# A minibinder for a Variovorax pyrophosphokinase

The target is 2-amino-4-hydroxy-6-hydroxymethyldihydropteridine pyrophosphokinase from Variovorax.

Target sequence: MSRSPARPAGRPNSGPPRGAPPRRAASGKGAPSKRSAAPVRRGRDEYPTVSAYVGLGANLGDAAATVQEAMTALGALQRTVVTARSSLYRSEPVNAEGPDFVNAVVALRTGLDAEQLLAALQRLEEAAGRERPFPNAPRTLDLDLLMYANTVRNSDTLTLPHPRMRERAFVLKPLAEIAPDKVPAAALARVSGQVVKRIV

Starting binder sequence: MKLNYPYRFPDAEAERAYERLMREGREYLRRELAERGYGGLSDAVIINLIGYAYKRANPATDPEDITEEHVRRAVAAMRRMMEAVPR

Backbone model:
């Protein structure tokens, strides 16, 4: 039983080879045709078992509604469930010019890998909202993948943990609300001068 | 991307690159949108469009760590954005 279900997750295929894998002798009966059916790879391996955290932000139009709608959309992602939602938090932009920012953090459990989750977040950013200031304008929802399990990435497309998240009160305060074990007290102290208030 | 945030840049080159992004992005987007009949958008809208283009072009790099190459990529993304807007 060479059941090595090549589950990517740490399942490697092959230990040391045996000198002669006889070929699978083969297979004598019209095996090929019946294999055109899609392999079943679902089941336990598709269960959302990985914890991830997503930061949400908006500052145009009804920003609070935009962030709340995005939290709901995150819960509709394939193989993904929302396990916690922070309150919404408001901060002023620099020099008090322009609209306030609204931020939140959501905890997920997901069966998507980090790159699939990132791509799903990008699609939600593009689809969010109803009104556009001009045709085909992008929506100004901002979704950031903050953490994905204990994964470290440093590629051209993805940095995990999200860069500088530990320097930003608008990330740390909502994150501490729902996952205090992820936010040391020293980290909150370092950002205490950044004014970020929970919206009641 | 949260632009118009009081970033603490690591050096003067990053700060100059950020200022260039904001200046050139505003100039470019205001001109191109006005030519297409969408002039008069607020600074907040324009800044958010710059931030969107930056994030799409440089998804792994926080604006606090910006370089001149990140600016060039963001400007190219703004050009692609404007190509999708009817004249």
């Amino acid at each position: 039983m060479s059941r090595s279900p090549a589950r990517p997750a740490g399942r490697p295929n092959s230990g040391p080879p045996r000198g002669a894998p006889p070929r699978r002798a083969a297979s004598g009966k019209g095996a090929p045709s019946k294999r055109s059916a899609a392999p079943v790879r679902r089941g336990r391996d598709e269960y959302p078992t990985v914890s991830a955290y997503v930061g949400l932000g908006a500052n145009l139009g009804d920003a609070a509604a935009t962030v709340q709608e995005a939290m709901t959309a995150l819960g509709a992602l394939q193989r993904t469930v929302v396990t916690a939602r922070s309150s919404l938090y408001r901060s002023e932009p620099v020099n008090a010019e322009g609209p306030d920012f609204v931020n939140a953090v959501v905890a997920l459990r997901t069966g998507l890998d980090a790159e699939q989750l990132l791509a799903a977040l990008q699609r939600l950013e593009e689809a969010a909202g109803r009104e556009r200031p001009f045709p085909n304008a992008p929506r100004t929802l901002d979704l950031d993948l903050l953490m994905y399990a204990n994964t470290v990435r440093n590629s051209d497309t993805l940095t995990l943990p999200h860069p500088r998240m530990r320097e930003r009160a608008f990330v740390l305060k909502p994150l501490a609300e729902i996952a205090p074990d992820k936010v040391p007290a020293a980290a909150l102290a370092r950002v205490s001068g950044q004014v970020v208030k929970r919206i009641v | 991307m949260k632009l118009n945030y009081p970033y603490r840049f690591p050096d003067a080159e990053a700060e100059r690159a950020y200022e260039r992004l904001m200046r050139e992005g505003r100039e470019y987007l205001r001109r191109e949108l006005a030519e297409r009949g969408y002039g008069g958008l607020s600074d907040a809208v324009i800044i958010n469009l710059i931030g969107y283009a930056y994030k799409r072009a440089n998804p792994a790099t926080d604006p606090e760590d910006i370089t001149e190459e990140h600016v060039r990529r963001a400007v190219a993304a703004m050009r692609r954005m404007m190509e999708a807007v009817p004249r």

Every structure and every verdict on binding here comes from computation, with no laboratory measurement behind it.

## The N-terminal loop and the helices

How should a variant with the binder replacements N4W and M81Y rank against the starting design in predicted binding? Below it. N4, in the N-terminal loop, makes a backbone hydrogen bond with target V94, whereas W4 only grazes target P93, V94 and F101. In helix 3, Y81 keeps methionine's contact with target P138 and adds F134 and A137. Binder Y5, Y7 and L41 also lose contacts. Neither replacement can be blamed alone, and the starting design remains the parent sequence, the best so far, on which the next variant is built.

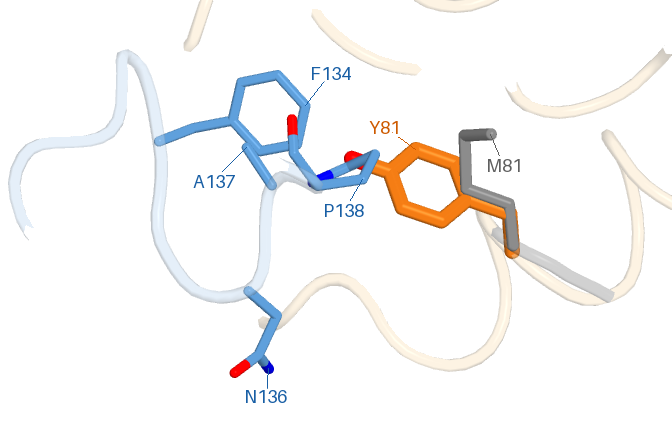
M81Y is shown near target F134, N136, A137 and P138, with the old side chain gray, the new one orange and target residues blue. Throughout, dashed lines are the polar contacts of just the one model drawn; only those that persist from model to model count as bonds in the text.

Hypothetically, would L33I with R56E make this binder worse or better? Far worse, by prediction. In the parent sequence, L33 of helix 1 rests against target F134, and R56 of helix 2 forms a salt bridge with target E126. The variant cannot be placed reliably on the target. Setting one acid opposite another is a plausible cause, but the change to a β-branched side chain at position 33 may contribute.

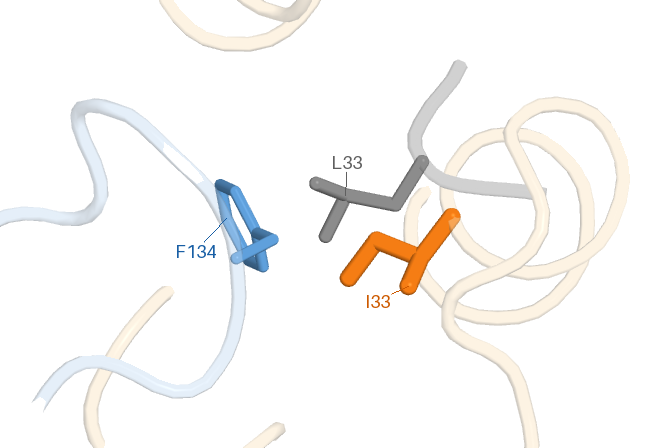
L33I is shown beside target F134.

Is a variant with N4Y and V85M likely to gain or lose affinity? It is expected to lose a great deal. Before the change, N4 bonds to the backbone of target V94, while V85, in the C-terminal tail, lies against target F134. Afterward no dependable binding arrangement emerges, so the contacts cannot show which replacement does the harm.

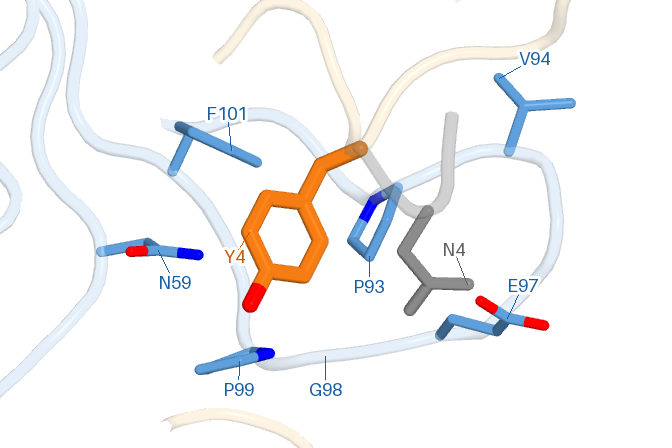
N4Y is shown with target residues including P93, V94, E97 and F101.

## The acidic loop and the helix contacts

Does D62N turn this into a better or a worse binder? A worse one, as modelled. D62, in the loop after helix 2, forms a salt bridge with target R168. Asparagine preserves the packing against target P163 and R164 and gains a hydrogen bond to target H162, but the salt bridge disappears, and binder Y5 also parts from R168. Since the two side chains are nearly the same size, the negative charge appears to be what matters.

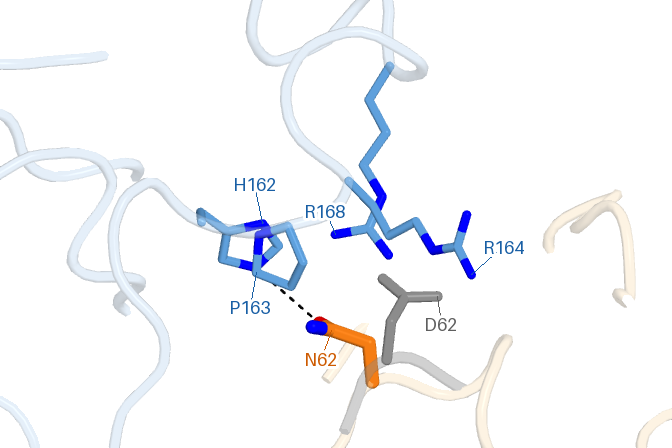
D62N is shown among target H162, P163, R164 and R168.

Is the E64P variant worse at binding than the parent sequence? Yes, it is predicted to be far worse. E64, in the same loop, forms salt bridges with target R164 and R168, despite lying near the like charge of target E167. With proline, the binder's placement becomes uncertain. Proline removes the charge and restricts the backbone, and either effect could be responsible.

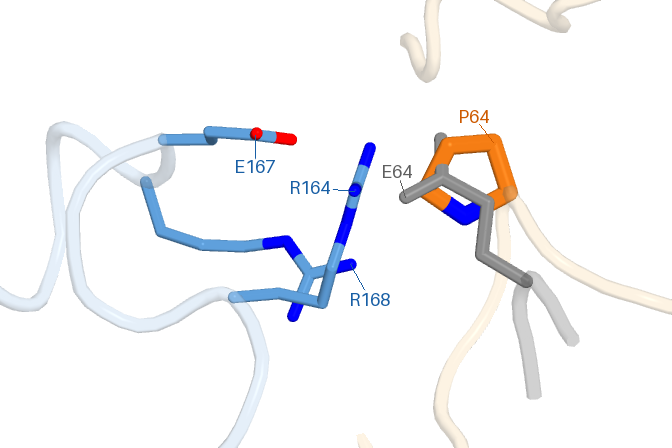
E64P is shown with target R164, E167 and R168.

Where should the N48S variant rank against the parent sequence? Far below it in computed binding. N48, on helix 2, hydrogen-bonds to target N59 and nestles against target L60 and T140. The serine variant yields no trustworthy model of the complex. Serine can also form hydrogen bonds, but it is probably too short to fill this space.

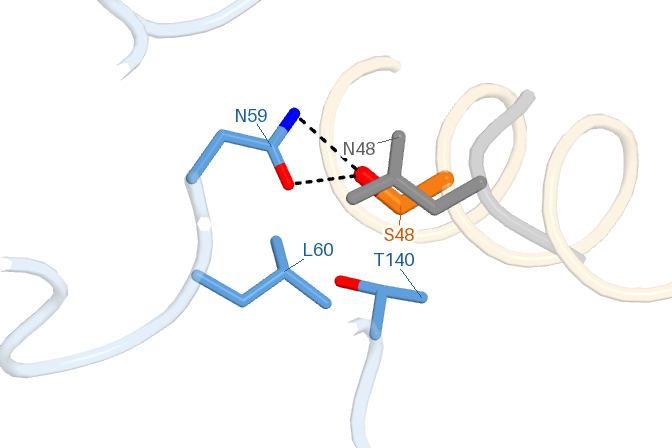
N48S is shown with target N59, L60 and T140.

Would M81V be expected to make binding worse or better? Worse, in the prediction. Valine on helix 3 still touches target P138, as methionine does. The losses lie elsewhere: binder L41, D62 and M82 lose contact with target P133, P163 and F134, respectively. A shorter, β-branched residue, less suited to a helix, may subtly alter how the binder sits.

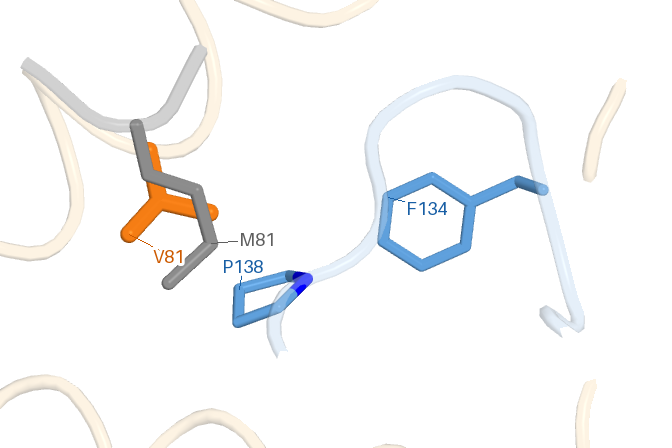
M81V is shown beside target F134 and P138.

Is the E64D variant likely to gain or lose affinity for the target? A large loss is predicted. Aspartate keeps the charge that E64 offers to target R164 and R168, yet the variant has no well-defined position on the target. This suggests that charge alone is insufficient, and that glutamate's extra methylene group is needed to reach the arginines.

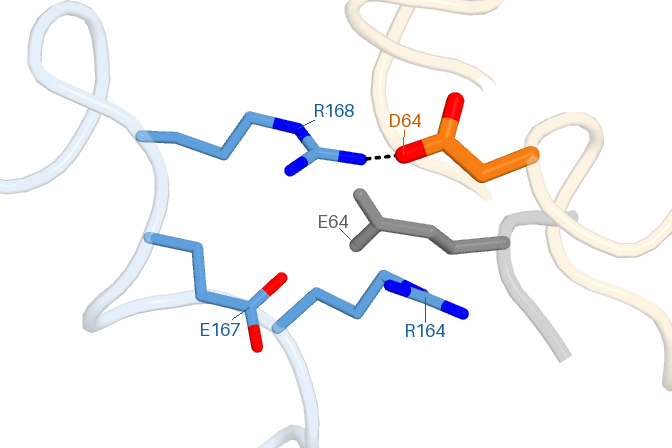
E64D is shown with target R164, E167 and R168.

Does combining E64P with V85I give a better or a worse binder? A worse binder, by computation. Proline again removes the acid that pairs with target R164 and R168, while isoleucine enlarges the tail residue that meets target F134. The setback is smaller than with E64P alone, so V85I may soften it, but the modelled complex is too uncertain to show how.

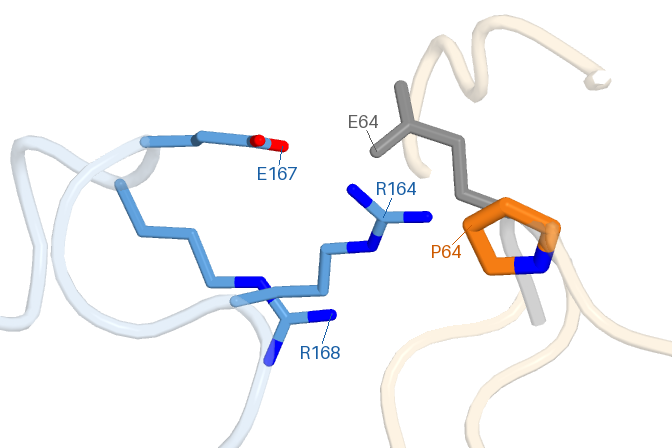
E64P, from the variant that also carries V85I, is shown with target R164, E167 and R168.

Is the D62F variant worse at binding than the parent sequence? Yes, its predicted binding is worse. D62 lies against target P163 and R164 and pairs with target R168, whereas no reliable contacts can be assigned to F62. A bulky, neutral ring cannot make that salt bridge, and the result agrees with D62N in suggesting that this site prefers an acid.

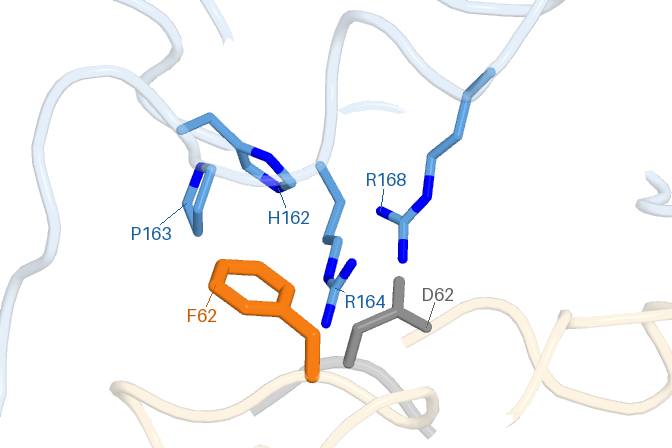
D62F is shown among target H162, P163, R164 and R168.

## The two ends of the binder chain

How should the N4M variant rank against the parent sequence, which is still the starting design? Below it in predicted binding. Methionine trades the backbone hydrogen bond with target V94 for packing against target P93, G98 and F101. Meanwhile, binder Y7 leaves target R168 and binder D62 leaves target P163. The added nonpolar contact apparently does not make up for these losses.

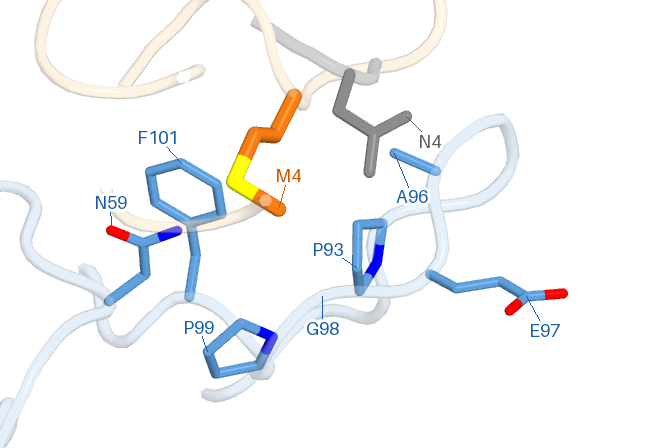
N4M is shown with target residues including P93, G98 and F101.

Hypothetically, would Y5F with P86V make binding worse or better? Worse, as computed. F5 keeps an aromatic ring against target R168 and F170, but without tyrosine's hydroxyl it touches target Q194 with no hydrogen bond. In the tail, P86 rests on target P135, while V86 finds no lasting partner. Binder N4 gains contact with target F101, but binder K2, Y7 and D62 all give up some packing. Either replacement could account for the decline, and neither is kept.

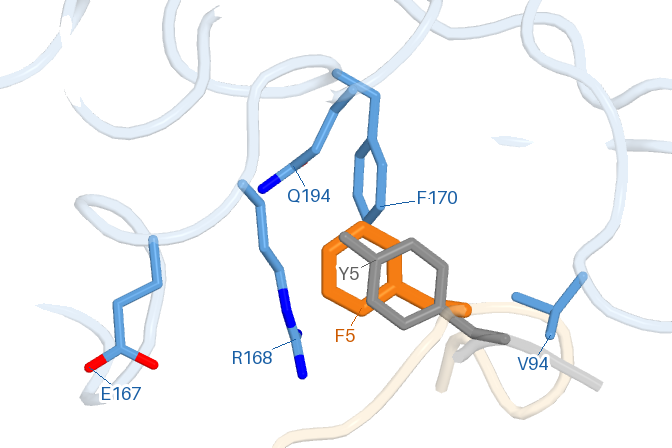
Y5F is shown with target residues including R168, F170 and Q194.

Is a variant with K2F and A84K likely to gain or lose affinity? It is predicted to gain. In the N-terminal loop, K2 lies against target F101 and F170, whereas F2 settles among target G57, A58, N59, F101 and D142. At the end of helix 3, K84 makes the same backbone hydrogen bond to target N136 as alanine, while binder M82 loses touch with target F134. The ring's broader packing is a possible explanation, but neither replacement is tested alone. Both enter the parent sequence.

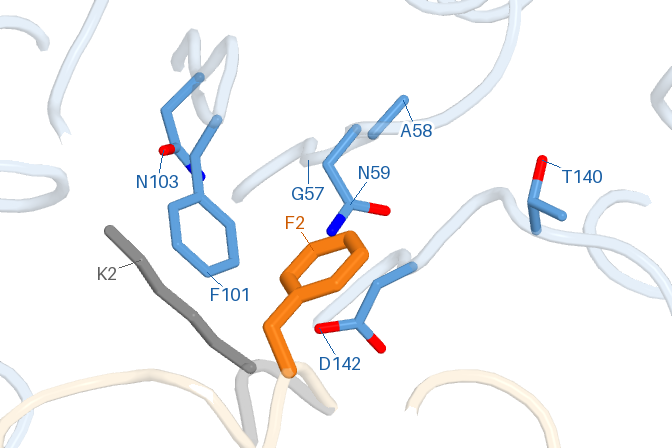
K2F is shown with target residues including G57, A58, N59, F101 and D142.

Does N4Q turn this new parent sequence into a better or a worse binder? A far better one, by prediction. Here N4 hydrogen-bonds to the backbones of target V94 and E97. Glutamine instead lies against target F101 and F170 and hydrogen-bonds to target N103. Its neighbors adjust: binder M1 exchanges a backbone hydrogen bond to target D142 for packing against target A58, F101 and D142, and binder F2 withdraws from target G57 and A58. Because the similarly long methionine fares poorly, albeit in the earlier parent sequence, the benefit probably comes from combining reach with a polar tip. N4Q is carried forward.

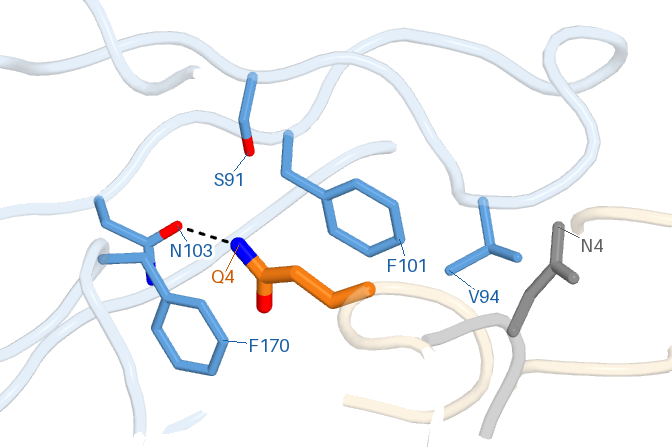
N4Q is shown with target S91, V94, F101, N103 and F170, with the old binder laid onto the new pose.

Is the L3N variant worse at binding than the parent sequence? No, it is predicted to be better. Loop position 3 now supplies the backbone hydrogen bond with target V94, and it does so with either leucine or asparagine. The contacts therefore do not explain the gain, although asparagine may suit the loop's shape better. L3N joins the parent sequence.

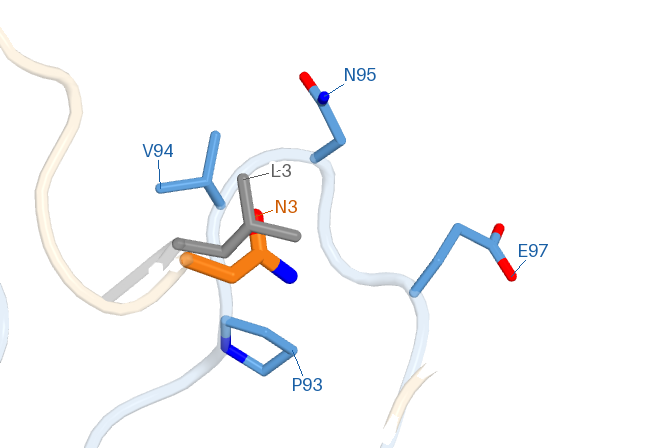
L3N is shown with target P93, V94, N95 and E97.

## The polar side chains of helix 2

How should the K55Y variant rank against the parent sequence? Far below it in modelled binding. K55 forms salt bridges with target E125, D142 and D144 and a hydrogen bond to the backbone of target L143. Tyrosine holds no consistent contact. Binder N3 also loses its bond to target V94, and binder A60 its packing against target T157 and L158, although binder M1 and D62 gain contacts. The acidic cluster seems to need a positive charge, so lysine stays.

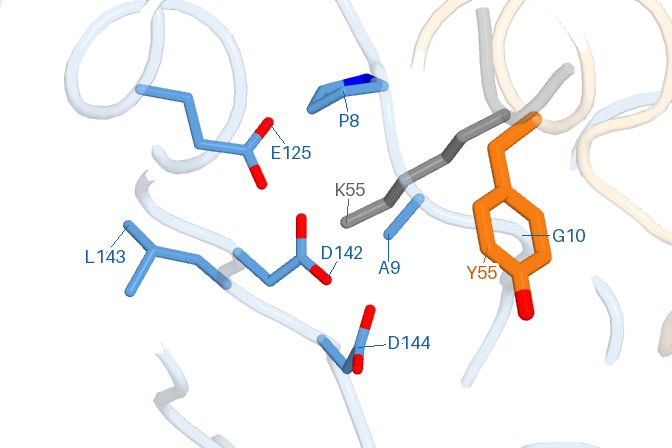
K55Y is shown with target residues including E125, D142, L143 and D144.

Would N48Q make this binder worse or better? Neither, as predicted binding is about the same. Glutamine keeps the contact with target L60 and touches target N59 without asparagine's hydrogen bond, while binder R56 picks up contact with target Q122. Taken with N48S, this suggests that filling the space matters more than that particular bond. The parent sequence keeps N48.

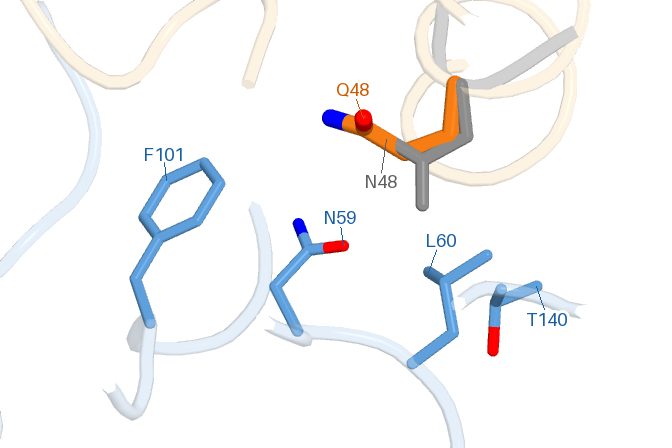
N48Q is shown with target N59, L60, F101 and T140.

## The interface as a whole

The best design carries K2F, L3N, N4Q and A84K. It is predicted to bind far better than the starting design, and its interface is modelled with confidence.

Final binder sequence: MFNQYPYRFPDAEAERAYERLMREGREYLRRELAERGYGGLSDAVIINLIGYAYKRANPATDPEDITEEHVRRAVAAMRRMMEKVPR

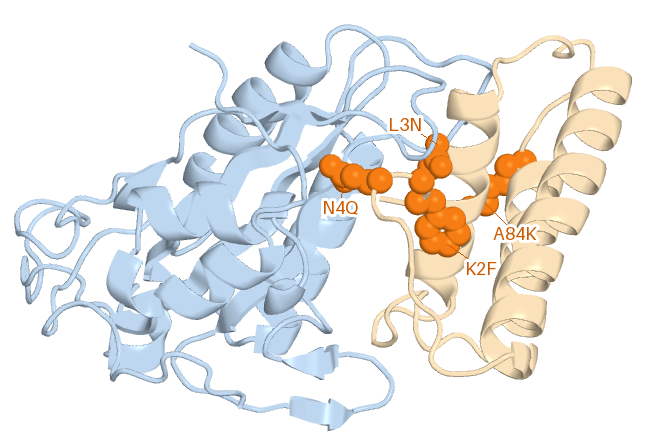
The whole final complex is shown with the target pale blue, the binder pale orange and the side chains that differ from the start as orange spheres.

In the binder's N-terminal loop, the predictions favor glutamine at position 4, which in the final model lies against target F101 and F170 and hydrogen-bonds to target S91 and N103. They also favor asparagine over leucine at position 3, whose backbone pairs with target V94. F2 and K84 are supported only as a pair, and F2 has no steady target contact in the final model.

The predictions also favor matched charges. Binder K55 faces target E125, D142 and D144, and binder R56 faces target E126, though R56 is never changed alone. Binder D62 and E64 supply acids to the patch around target R164 and R168, with glutamate's length preferred at 64. On helix 2, position 48 accepts either asparagine or glutamine. Binder L33, Y38, L41, L49, Y52, M81, V85 and P86 provide a largely nonpolar surface for the target loop from P133 to P138.

The predictions argue against neutralizing positions 55, 62 or 64, shortening the side chains at 48, 64 or 81, and placing a large nonpolar side chain at position 4.